The target is a bacterial GIY-YIG domain-containing protein, and the sequence used here may be just one domain of it. The site combines a strand, an adjoining acidic loop, helical segments rich in lysine and arginine, and the C-terminal tail.

Target sequence: MHYVYVIRDEEELYIGRTSNLRARIKSHNEGRNRSTKGHQWELIYYEAYKSPEDALKRENQLKKHGNAKRWLKERIMHSLQEDV

The binder is an antibody Fv, with this starting sequence: VH: QVQLQESGPGLVKPSETLSLTCTVSGGSISSDKYSWGWIRQPPGKGLEWIGSINFNGDTFYNPSLKSRVTISVDTSKNQFSLKMNSMTAADTAVYYCARLRGIVVVYDDGDDPYDDSYWGQGTLVTVSS VL: QSALTQPPSVSGAPGQRVAISCTGSSANPGFRLRAHWYQQLPRTAPKLLIYGNTNRPSGVPDRFSGSQSGTSASLVITGLQPEDEADYFCQSFKLSDQALVFGTGTKVTVL

Structure prediction before any mutation:
């Protein structure tokens, strides 16, 4: 399975794609990824795809399309508004 | 390359509405990478974020000001604007427009996030009878 | 209380090292502040000096550096010069409020 996921800290969101959610989130929290290094991240949303191409397309939509970002924000509103 | 310029009145009477416009040149306001913000600084004091808008009209406001602030964007003119109702002497400040980092920042694993913030020169707004 | 606390002032002689702290508050022990730093020379607009805790935009001298530990970030100026006399602000973002937050500001005085 291929996942499109959303992680957050108190300040920002990060959207990524992976075939192994637990390993990737651990990698982020251990500082192994330049973009997310130095922060503690919580998984708040993911989508699962059998096709890696479908996952790639969805990741691009969520990153590049304002309507997709707005739709995601509404879908996970309570997870975004939680103080951590 | 990117330049921001504030325009609007420097004097506002108490209880009236402040209206400012920021004109962006040397770059497009239509990028979804950035937000476009208003920040103020009372004389001799610190910076206070008022609010921000992205190109598609999503707005974000300082909770303490939200009830009297409206920010809008006009992508055809490459401009964004601030309206602030019910002005008082406490609102006397230099008002800046700025290109700021986006509210929801999305990165690829391979991307190196790079962000140059640009500010206008500021405009003094005095609230006086 | 401000969300980001800075010392009101710091001072140093030319050539010295000064450090400015920026402290956020959080109940989450895993919280790591992501700070951006601005320099404001007298009667000018703020200028971005450091972003994402540690990154220098093009044209910022390497005597300016940033770091982060726990709920705090730090701006360090080495080789302090008279032109570094300015106000310095940190800035972060609070996702739950969808709001930008500026620090309280620090005046750097060169003796």
């Amino acid at each position: 399975m291929h996942y499109v996921y959303v992680i957050r800290d108190e300040e920002e969101l990060y959207i990524g794609r992976t075939s192994n959610l637990r390993a990737r989130i651990k990698s982020h929290n251990e500082g192994r990824n330049r973009s997310t290094k130095g922060h503690q991240w919580e998984l708040i949303y993911y989508e699962a795809y059998k096709s890696p191409e479908d996952a790639l397309k969805r990741e691009n939509q969520l990153k590049k399309h304002g309507n997709a970002k707005r739709w995601l924000k509404e879908r996970i509103m309570h997870s975004l508004q939680e103080d951590v | 390359q990117v330049q921001l310029q504030e325009s609007g009145p420097g004097l506002v009477k108490p209880s009236e509405t402040l209206s400012l416009t920021c004109t962006v040149s040397g770059g497009s306001i239509s990028s979804d990478k950035y937000s476009w913000g208003w920040i103020r600084q009372p004389p001799g004091k610190g910076l206070e974020w008022i609010g921000s808008i992205n190109f598609n009209g999503d707005t974000f406001y300082n909770p303490s000001l939200k009830s009297r602030v409206t920010i809008s964007v006009d992508t055809s003119k490459n401009q964004f604007s601030l309206k602030m109702n019910s002005m008082t002497a406490a609102d006397t400040a230099v008002y800046y427009c700025a290109r700021l980092r986006g509210i929801v920042v999305v990165y690829d694993d391979g991307d190196d996030p790079y962000d140059d913030s640009y500010w206008g020169q500021g405009t003094l707004v005095t609230v006086s009878s | 209380q401000s969300a980001l606390t800075q010392p009101p002032s710091v001072s140093g002689a030319p050539g010295q090292r000064v450090a400015i702290s920026c402290t956020g508050s959080s109940a989450n022990p895993g919280f790591r502040l992501r700070a951006h730093w601005y320099q404001q020379l007298p009667r000018t607009a703020p200028k971005l000096l450091i972003y994402g805790n540690t990154n220098r935009p093009s044209g910022v001298p390497d005597r300016f550096s940033g770091s982060q530990s726990g709920t705090s970030a730090s701006l360090v100026i080495t080789g302090l010069q008279p032109e570094d006399e300015a106000d310095y602000f940190c800035q972060s973002f609070k996702l739950s409020d969808q709001a930008l937050v500026f620090g309280t500001g620090t005046k750097v005085t060169v003796l």

Residues are numbered sequentially along each chain, not by an antibody scheme. Each step mutates the template, meaning the best design so far, and is judged against it. All structures and binding outcomes are computational estimates, and none has been measured.

## Step 1: Proline and arginine

Carrying heavy-chain R101P and light-chain F31R, the binder is predicted to bind less well than the template. In the template, heavy-chain R101 forms a salt bridge with target E12, and light-chain F31 rests against target E10. Proline cannot supply that charge pair, but the variant cannot be placed reliably, so its contacts and the cause of the loss are uncertain. The template stays.

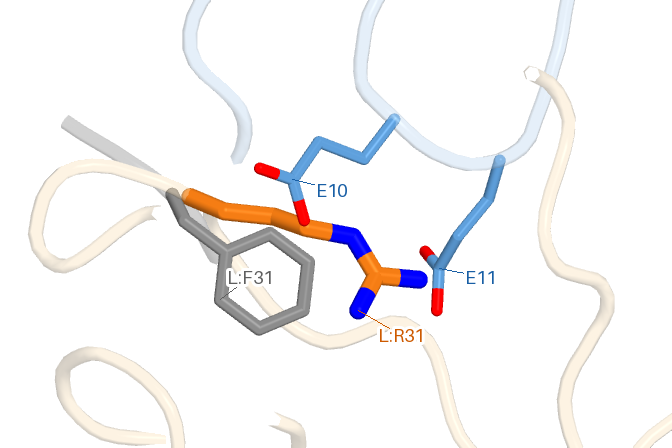
Light-chain F31R, laid onto the earlier pose near target E10 and E11, with the old side chain gray, the new one orange and target residues blue. Here and below, any dashes link polar atoms that lie close in one sampled model; only those that persist from model to model count as bonds in the text.

## Step 2: Two peripheral positions

When introduced into this binder, heavy-chain V105P and light-chain G30R impair predicted binding. Beforehand, heavy-chain V105 only grazes target E12 and L13, as light-chain G30 does target Q40. Adding proline or removing glycine could distort a loop, but the variant's pose is too uncertain to show this. Neither mutation is kept.

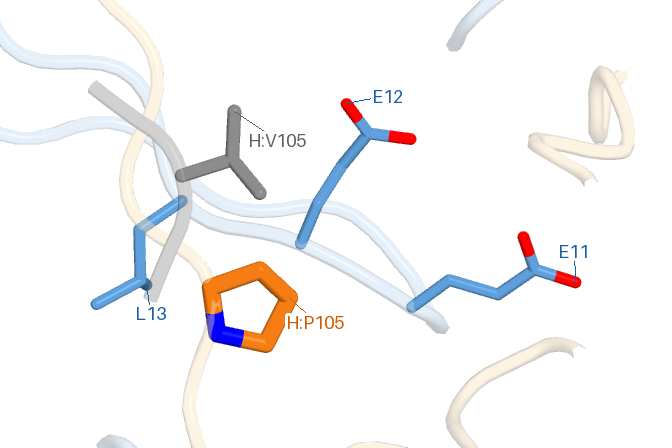
Heavy-chain V105P beside target E11, E12 and L13.

## Step 3: Two rings in CDR-H3

Swapped into the template, heavy-chain I103F and V104F boost predicted binding. At heavy-chain 104, valine touches only target L13, whereas phenylalanine also reaches K73 and L80. Heavy-chain 103 makes no lasting contact before or after, and heavy-chain Y107 gains a hydrogen bond to target E12. Fuller coverage of the leucine patch is a plausible cause, though the mutations are not tested separately. Both enter the template.

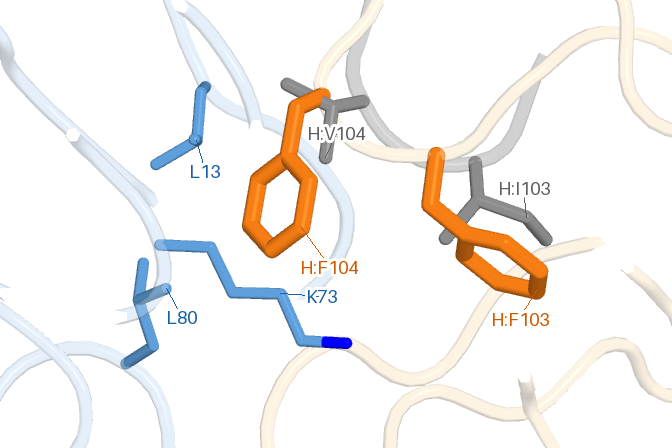
Heavy-chain V104F and I103F with target L13, K73 and L80.

## Step 4: A ring and a charge

The short version for heavy-chain N56F with light-chain F93R: likely better binding. Heavy-chain N56 hydrogen-bonds to the backbone of target G66; the ring replacing it lies along target K69, R70 and K73, whose long side chains offer nonpolar surface beneath their charges. Light-chain F93 merely brushes target E10 and E11, while arginine forms salt bridges with E11 and E12. Either match could explain the gain, and both mutations are carried forward.

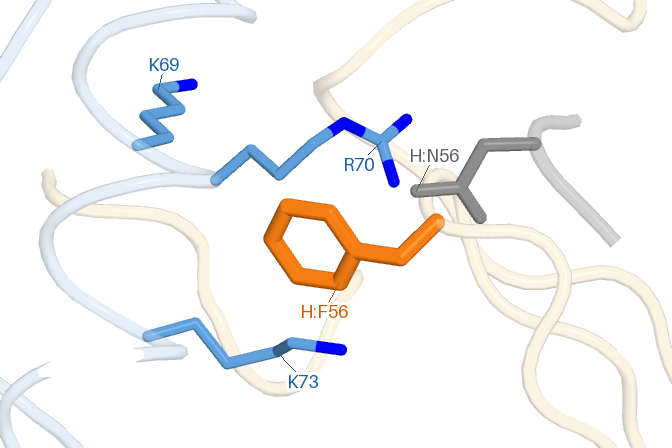
Heavy-chain N56F with target K69, R70 and K73, the old binder laid onto the new pose.

## Step 5: Varying two phenylalanines

Introduced into the template, heavy-chain F55L and F103Y produce a loss in predicted binding. Heavy-chain F55 covers target G66, a contact that leucine fails to hold. Heavy-chain 103 goes from skimming target L13 to pairing with its backbone and touching target K73. These additions may not repay the loss of a flat ring against glycine, which leaves its backbone exposed. The template stands.

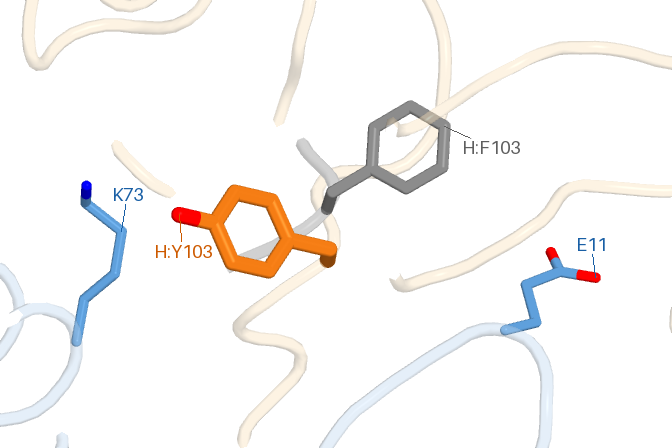
Heavy-chain F103Y near target E11 and K73.

## Step 6: Tyrosine at light-chain 100

For light-chain L100Y, the model expects binding to rise. Neither side chain holds a contact with the target, so the effect is presumably indirect, perhaps through the seating of CDR-L1. There, light-chain F31 regains contact with target E11, and light-chain R32 and R34 recover backbone hydrogen bonds to target H39 and E11 respectively. Light-chain H36 and R93 each give up a contact with target E11. The mutation joins the template.

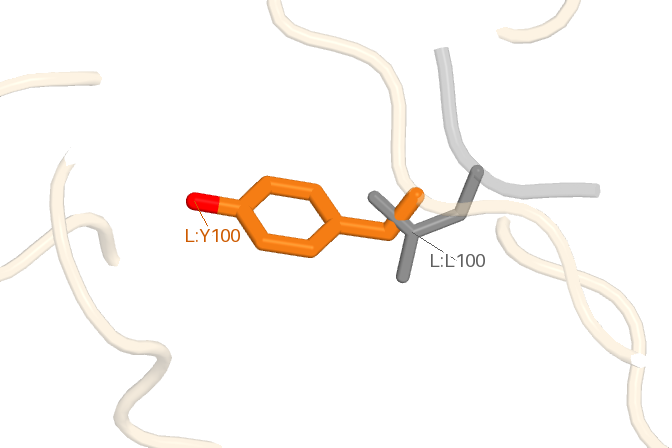
Light-chain L100Y, with no target residue close enough to be drawn.

## Step 7: Moving bulk along CDR-H3

Carrying heavy-chain V105Y and Y107T, the binder is predicted to bind better than the template. Heavy-chain 105 grazes target K69 as either residue, and heavy-chain 107 exchanges a faint contact with target S35 for one with K63. These contacts do not explain the gain. Both mutations are kept.

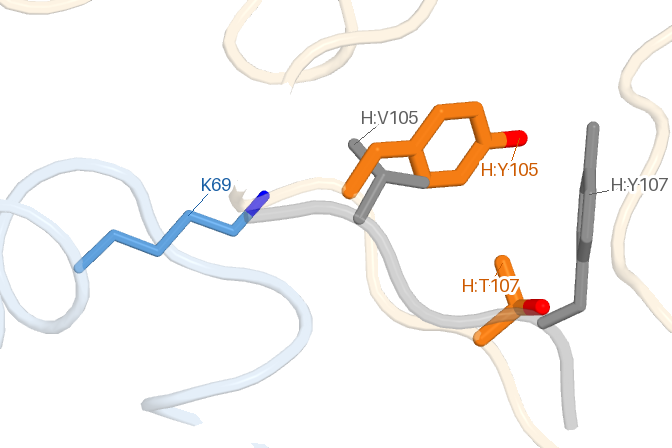
Heavy-chain Y107T and V105Y with target K69.

## Step 8: An amide for a ring

When introduced into this binder, light-chain F31Q impairs predicted binding. The phenylalanine lies across target E10 and E11, whereas glutamine turns to target V84, touching it and hydrogen-bonding to its backbone. Light-chain S26 also loses its hydrogen bond to target E10. Covering the acidic loop appears to be worth more than this link to the tail, and the template keeps its ring.

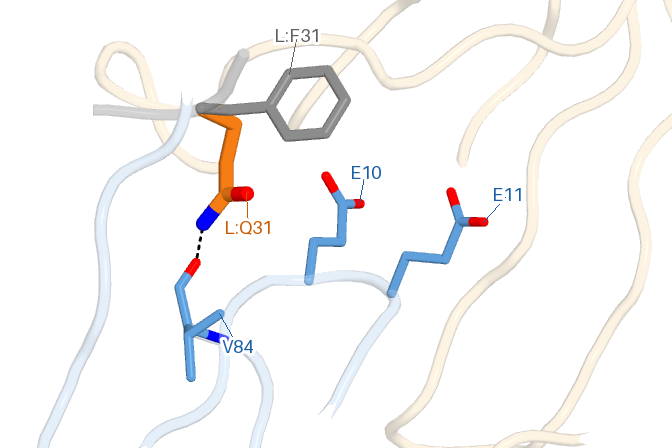
Light-chain F31Q among target E10, E11 and V84.

## Step 9: Two smaller side chains

Swapped into the template, heavy-chain F55V and light-chain R32G sharply impair predicted binding. Valine, like leucine earlier, loses touch with target G66. Light-chain R32 lies against target G38 and H39, with a backbone hydrogen bond to the latter; glycine keeps none of this and only brushes target E10. Stripping two separate patches may account for the size of the loss. Both mutations are discarded.

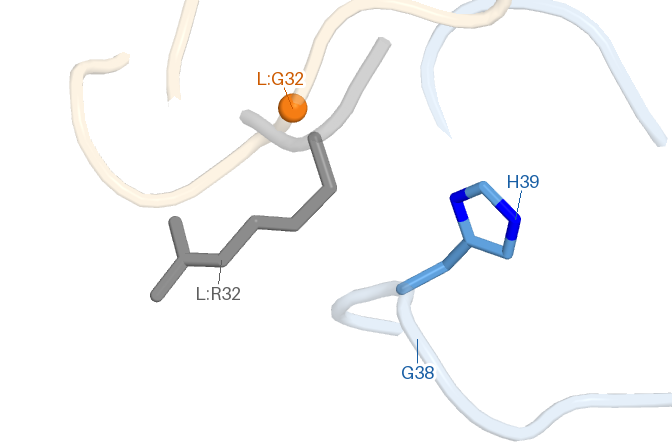
Light-chain R32G beside target G38 and H39.

## Step 10: Serine and tryptophan

The short version for heavy-chain D109S with light-chain L95W: likely much worse binding. Heavy-chain 109 trades a glancing contact with target S35 for a hydrogen bond to Y14. Light-chain L95 fits against target R8, E11 and L13; tryptophan keeps the backbone pairing with target E10 and spreads onto E12 and L80, but leaves R8. Heavy-chain D32 and F104 lose backbone hydrogen bonds to target K69, suggesting that the added bulk unsettles the wider fit. The template is unchanged.

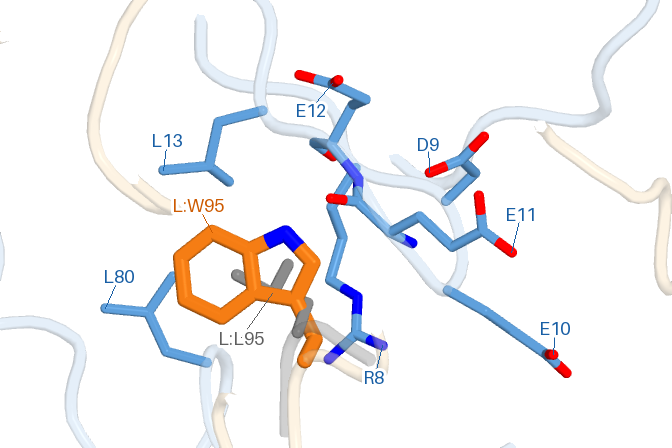
Light-chain L95W with target R8 through L13 and L80.

## Step 11: Isoleucine and lysine

Introduced into the template, light-chain S26I and R93K produce a large loss in predicted binding. Isoleucine lacks the hydroxyl of light-chain S26, and the hydrogen bond to target E10 disappears. Lysine touches target E11 and E12 and makes a backbone hydrogen bond to E11, but lacks arginine's salt bridge with E12. Conserving a charge need not conserve its pairing, although either mutation could drive the loss. Neither is retained.

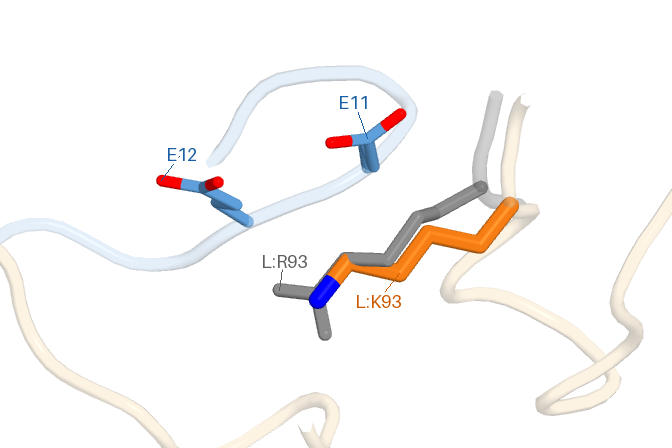
Light-chain R93K facing target E11 and E12.

## Step 12: Alanine and tyrosine

For heavy-chain F55A with light-chain F31Y, the model expects binding to fall. Alanine gives up the ring's contact with target G66 and scarcely reaches R70. Tyrosine holds target E10 but not E11, where phenylalanine covers both. Every variant lacking heavy-chain F55 so far scores below its template, which suggests that the ring matters, though each carries a second mutation. The template stays.

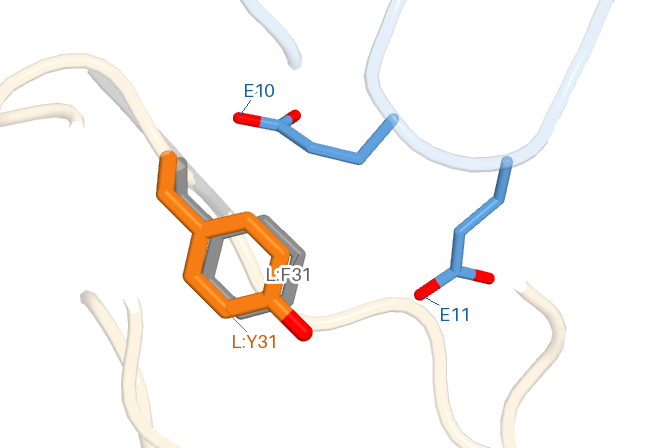
Light-chain F31Y beside target E10 and E11.

## Step 13: Two heavy-chain aspartates

Carrying heavy-chain D58L and D109E, the binder is predicted to bind far less well than the template. Heavy-chain D58 forms a salt bridge with target K73, while leucine only skims target Q81. Heavy-chain 109 loses its faint contact with target S35. The pose shifts, and heavy-chain D32 moves from target G66 and K69 to K73, possibly drawn by the charge left unpaired. Both mutations are dropped.

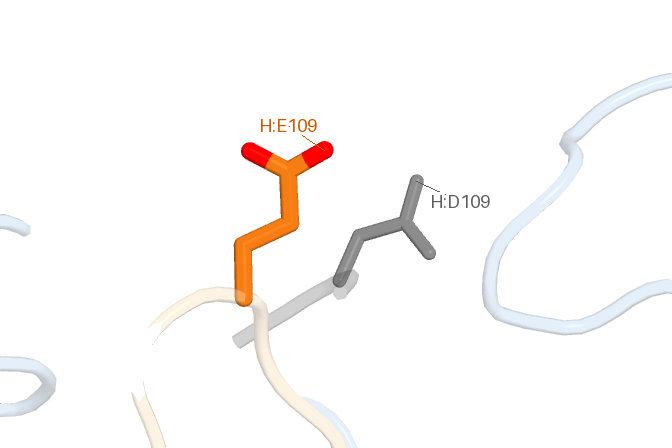
Heavy-chain D109E, the old binder laid onto the new pose, with no target residue close enough to be drawn.

## Step 14: Bulk and charge in CDR-L1

When introduced into this binder, light-chain G30I and R34K severely impair predicted binding. Isoleucine loses glycine's slight contact with target Q40. Lysine preserves arginine's salt bridges to target D9 and E11 and even adds one to E12, but its backbone hydrogen bond moves from E11 to E10. Meanwhile light-chain S26 loses its bond to target E10, and light-chain N28 leaves target V84. A rearranged loop may outweigh the extra charge pair. The template stands.

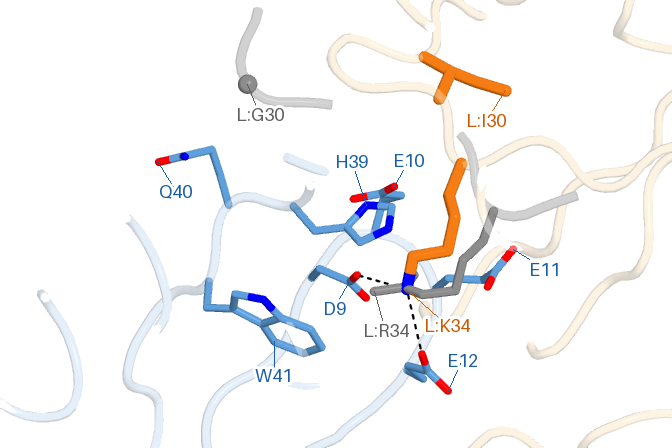
Light-chain R34K and G30I with target D9 through E12, H39, Q40 and W41.

## Step 15: Two acidic side chains

Swapped into the template, light-chain R32E and S96D greatly weaken predicted binding. Glutamate still lies against target G38 and H39, but without arginine's backbone hydrogen bond. Aspartate forms a salt bridge with target R8 in place of serine's contact with Q81 and hydrogen bond to D83. Added negative charge probably suits neither the target's acidic loop nor its acidic tail. Neither mutation is kept.

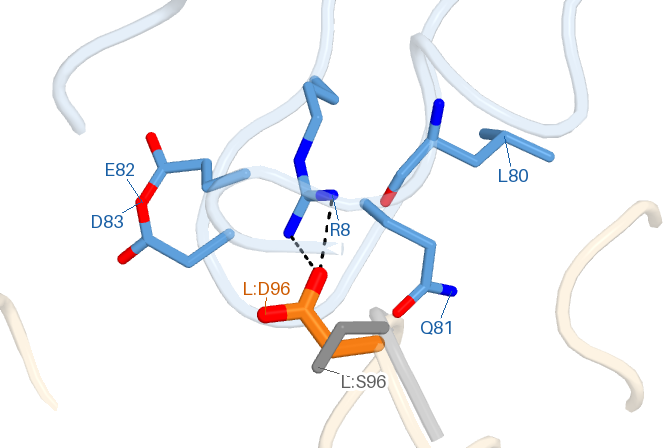
Light-chain S96D with target R8 and L80 through D83.

## Step 16: Glutamine and histidine

The short version for heavy-chain D108Q with light-chain R34H: likely worse binding. Glutamine reduces a salt bridge with target K63 to glancing contacts with K63 and K64. Histidine hydrogen-bonds to target G38 and H39 but lacks arginine's salt bridges to D9 and E11. Neutral polar groups seem to be poor substitutes for one or both charges, and the template is retained.

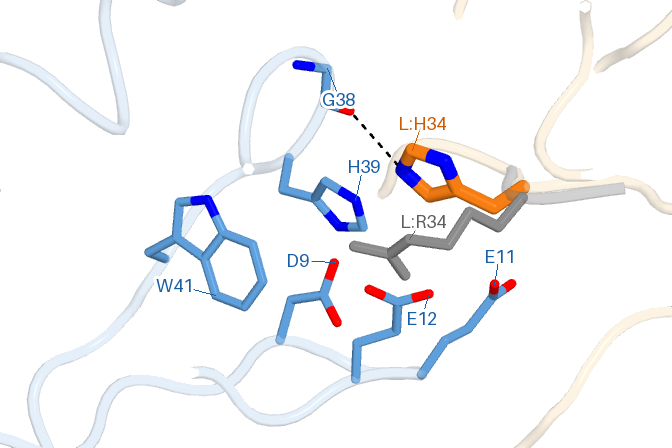
Light-chain R34H among target D9, E11, E12, G38, H39 and W41.

## Step 17: Leucine and tyrosine for aspartates

Introduced into the template, heavy-chain D32L and D109Y produce a large loss in predicted binding. Heavy-chain D32 hydrogen-bonds with target G66 and K69 and forms a salt bridge with the lysine. Leucine is similar in size but merely rests against target K69. Tyrosine loses even the faint contact of heavy-chain D109 with target S35. The missing polar network is the likelier cause, though it is not isolated. Both mutations are set aside.

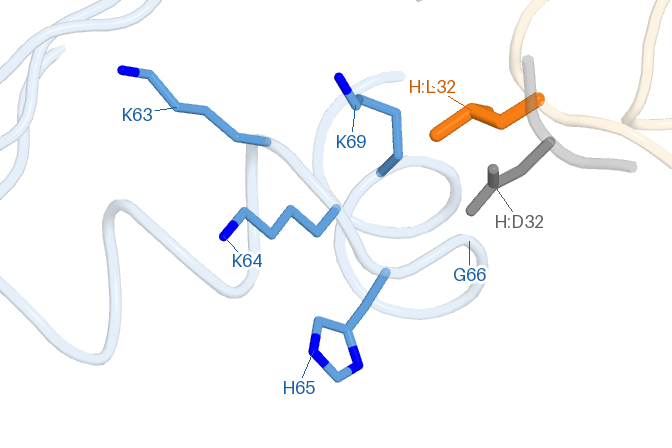
Heavy-chain D32L near target K63 through G66 and K69.

## Step 18: Tyrosine at light-chain 95

For light-chain L95Y, the model expects binding to fall steeply. Like tryptophan, tyrosine keeps the backbone pairing with target E10 and reaches E12 and L80, while giving up leucine's contact with R8. Across the interface, heavy-chain D32 again loses hydrogen bonds to target G66 and K69. This mutation acts alone, supporting the inference that a large ring here disturbs the seating of the whole binder. Leucine stays.

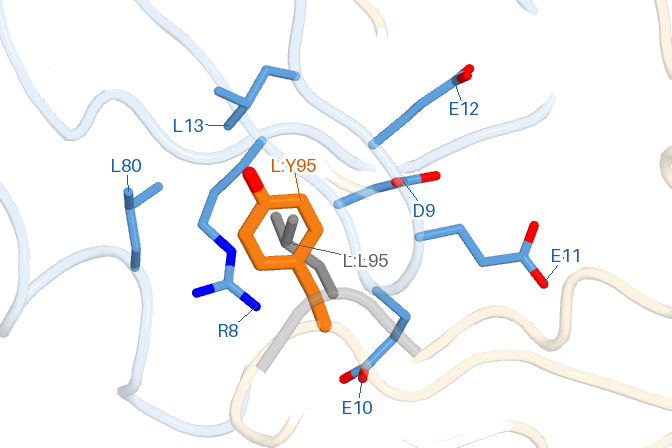
Light-chain L95Y with target R8 through L13 and L80.

## The resulting design

The best design is the template from step 7, predicted to bind far better than the start and modelled with a confident interface. It carries heavy-chain N56F, I103F, V104F, V105Y and Y107T, and light-chain F93R and L100Y.

Final sequence: VH: QVQLQESGPGLVKPSETLSLTCTVSGGSISSDKYSWGWIRQPPGKGLEWIGSINFFGDTFYNPSLKSRVTISVDTSKNQFSLKMNSMTAADTAVYYCARLRGFFYVTDDGDDPYDDSYWGQGTLVTVSS VL: QSALTQPPSVSGAPGQRVAISCTGSSANPGFRLRAHWYQQLPRTAPKLLIYGNTNRPSGVPDRFSGSQSGTSASLVITGLQPEDEADYFCQSRKLSDQAYVFGTGTKVTVL

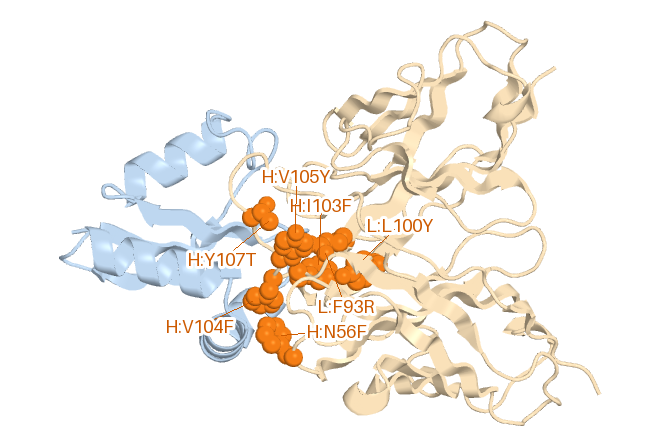
The final complex, with the target pale blue, the binder pale orange and side chains that differ from the start as orange spheres.

Against the target's basic helical surface, the predictions favor aspartates interspersed with aromatic rings. Heavy-chain D32, D58 and D108 pair with target K69, K73 and K63 respectively. Heavy-chain F55 covers target G66, heavy-chain F56 lies along the basic side chains, and heavy-chain F104 and V106 cover the nonpolar patch around target L13.

Around the acidic loop, they favor arginines at light-chain 32, 34 and 93, phenylalanine at light-chain 31, and small hydrogen-bonding serines at light-chain 26 and 96. Light-chain 95 is best served by leucine among the residues tried, and light-chain Y100 appears to help without touching the target. Many of these preferences rest on paired mutations; those at light-chain 31, 95 and 100 have single-mutation support.

The predictions disfavor large rings at light-chain 95, added negative charge near the acidic loop and tail, and removal of the paired aspartates or the ring at heavy-chain 55. They also caution against treating lysine as interchangeable with arginine, or accepting new local contacts at the expense of hydrogen bonds elsewhere in the interface.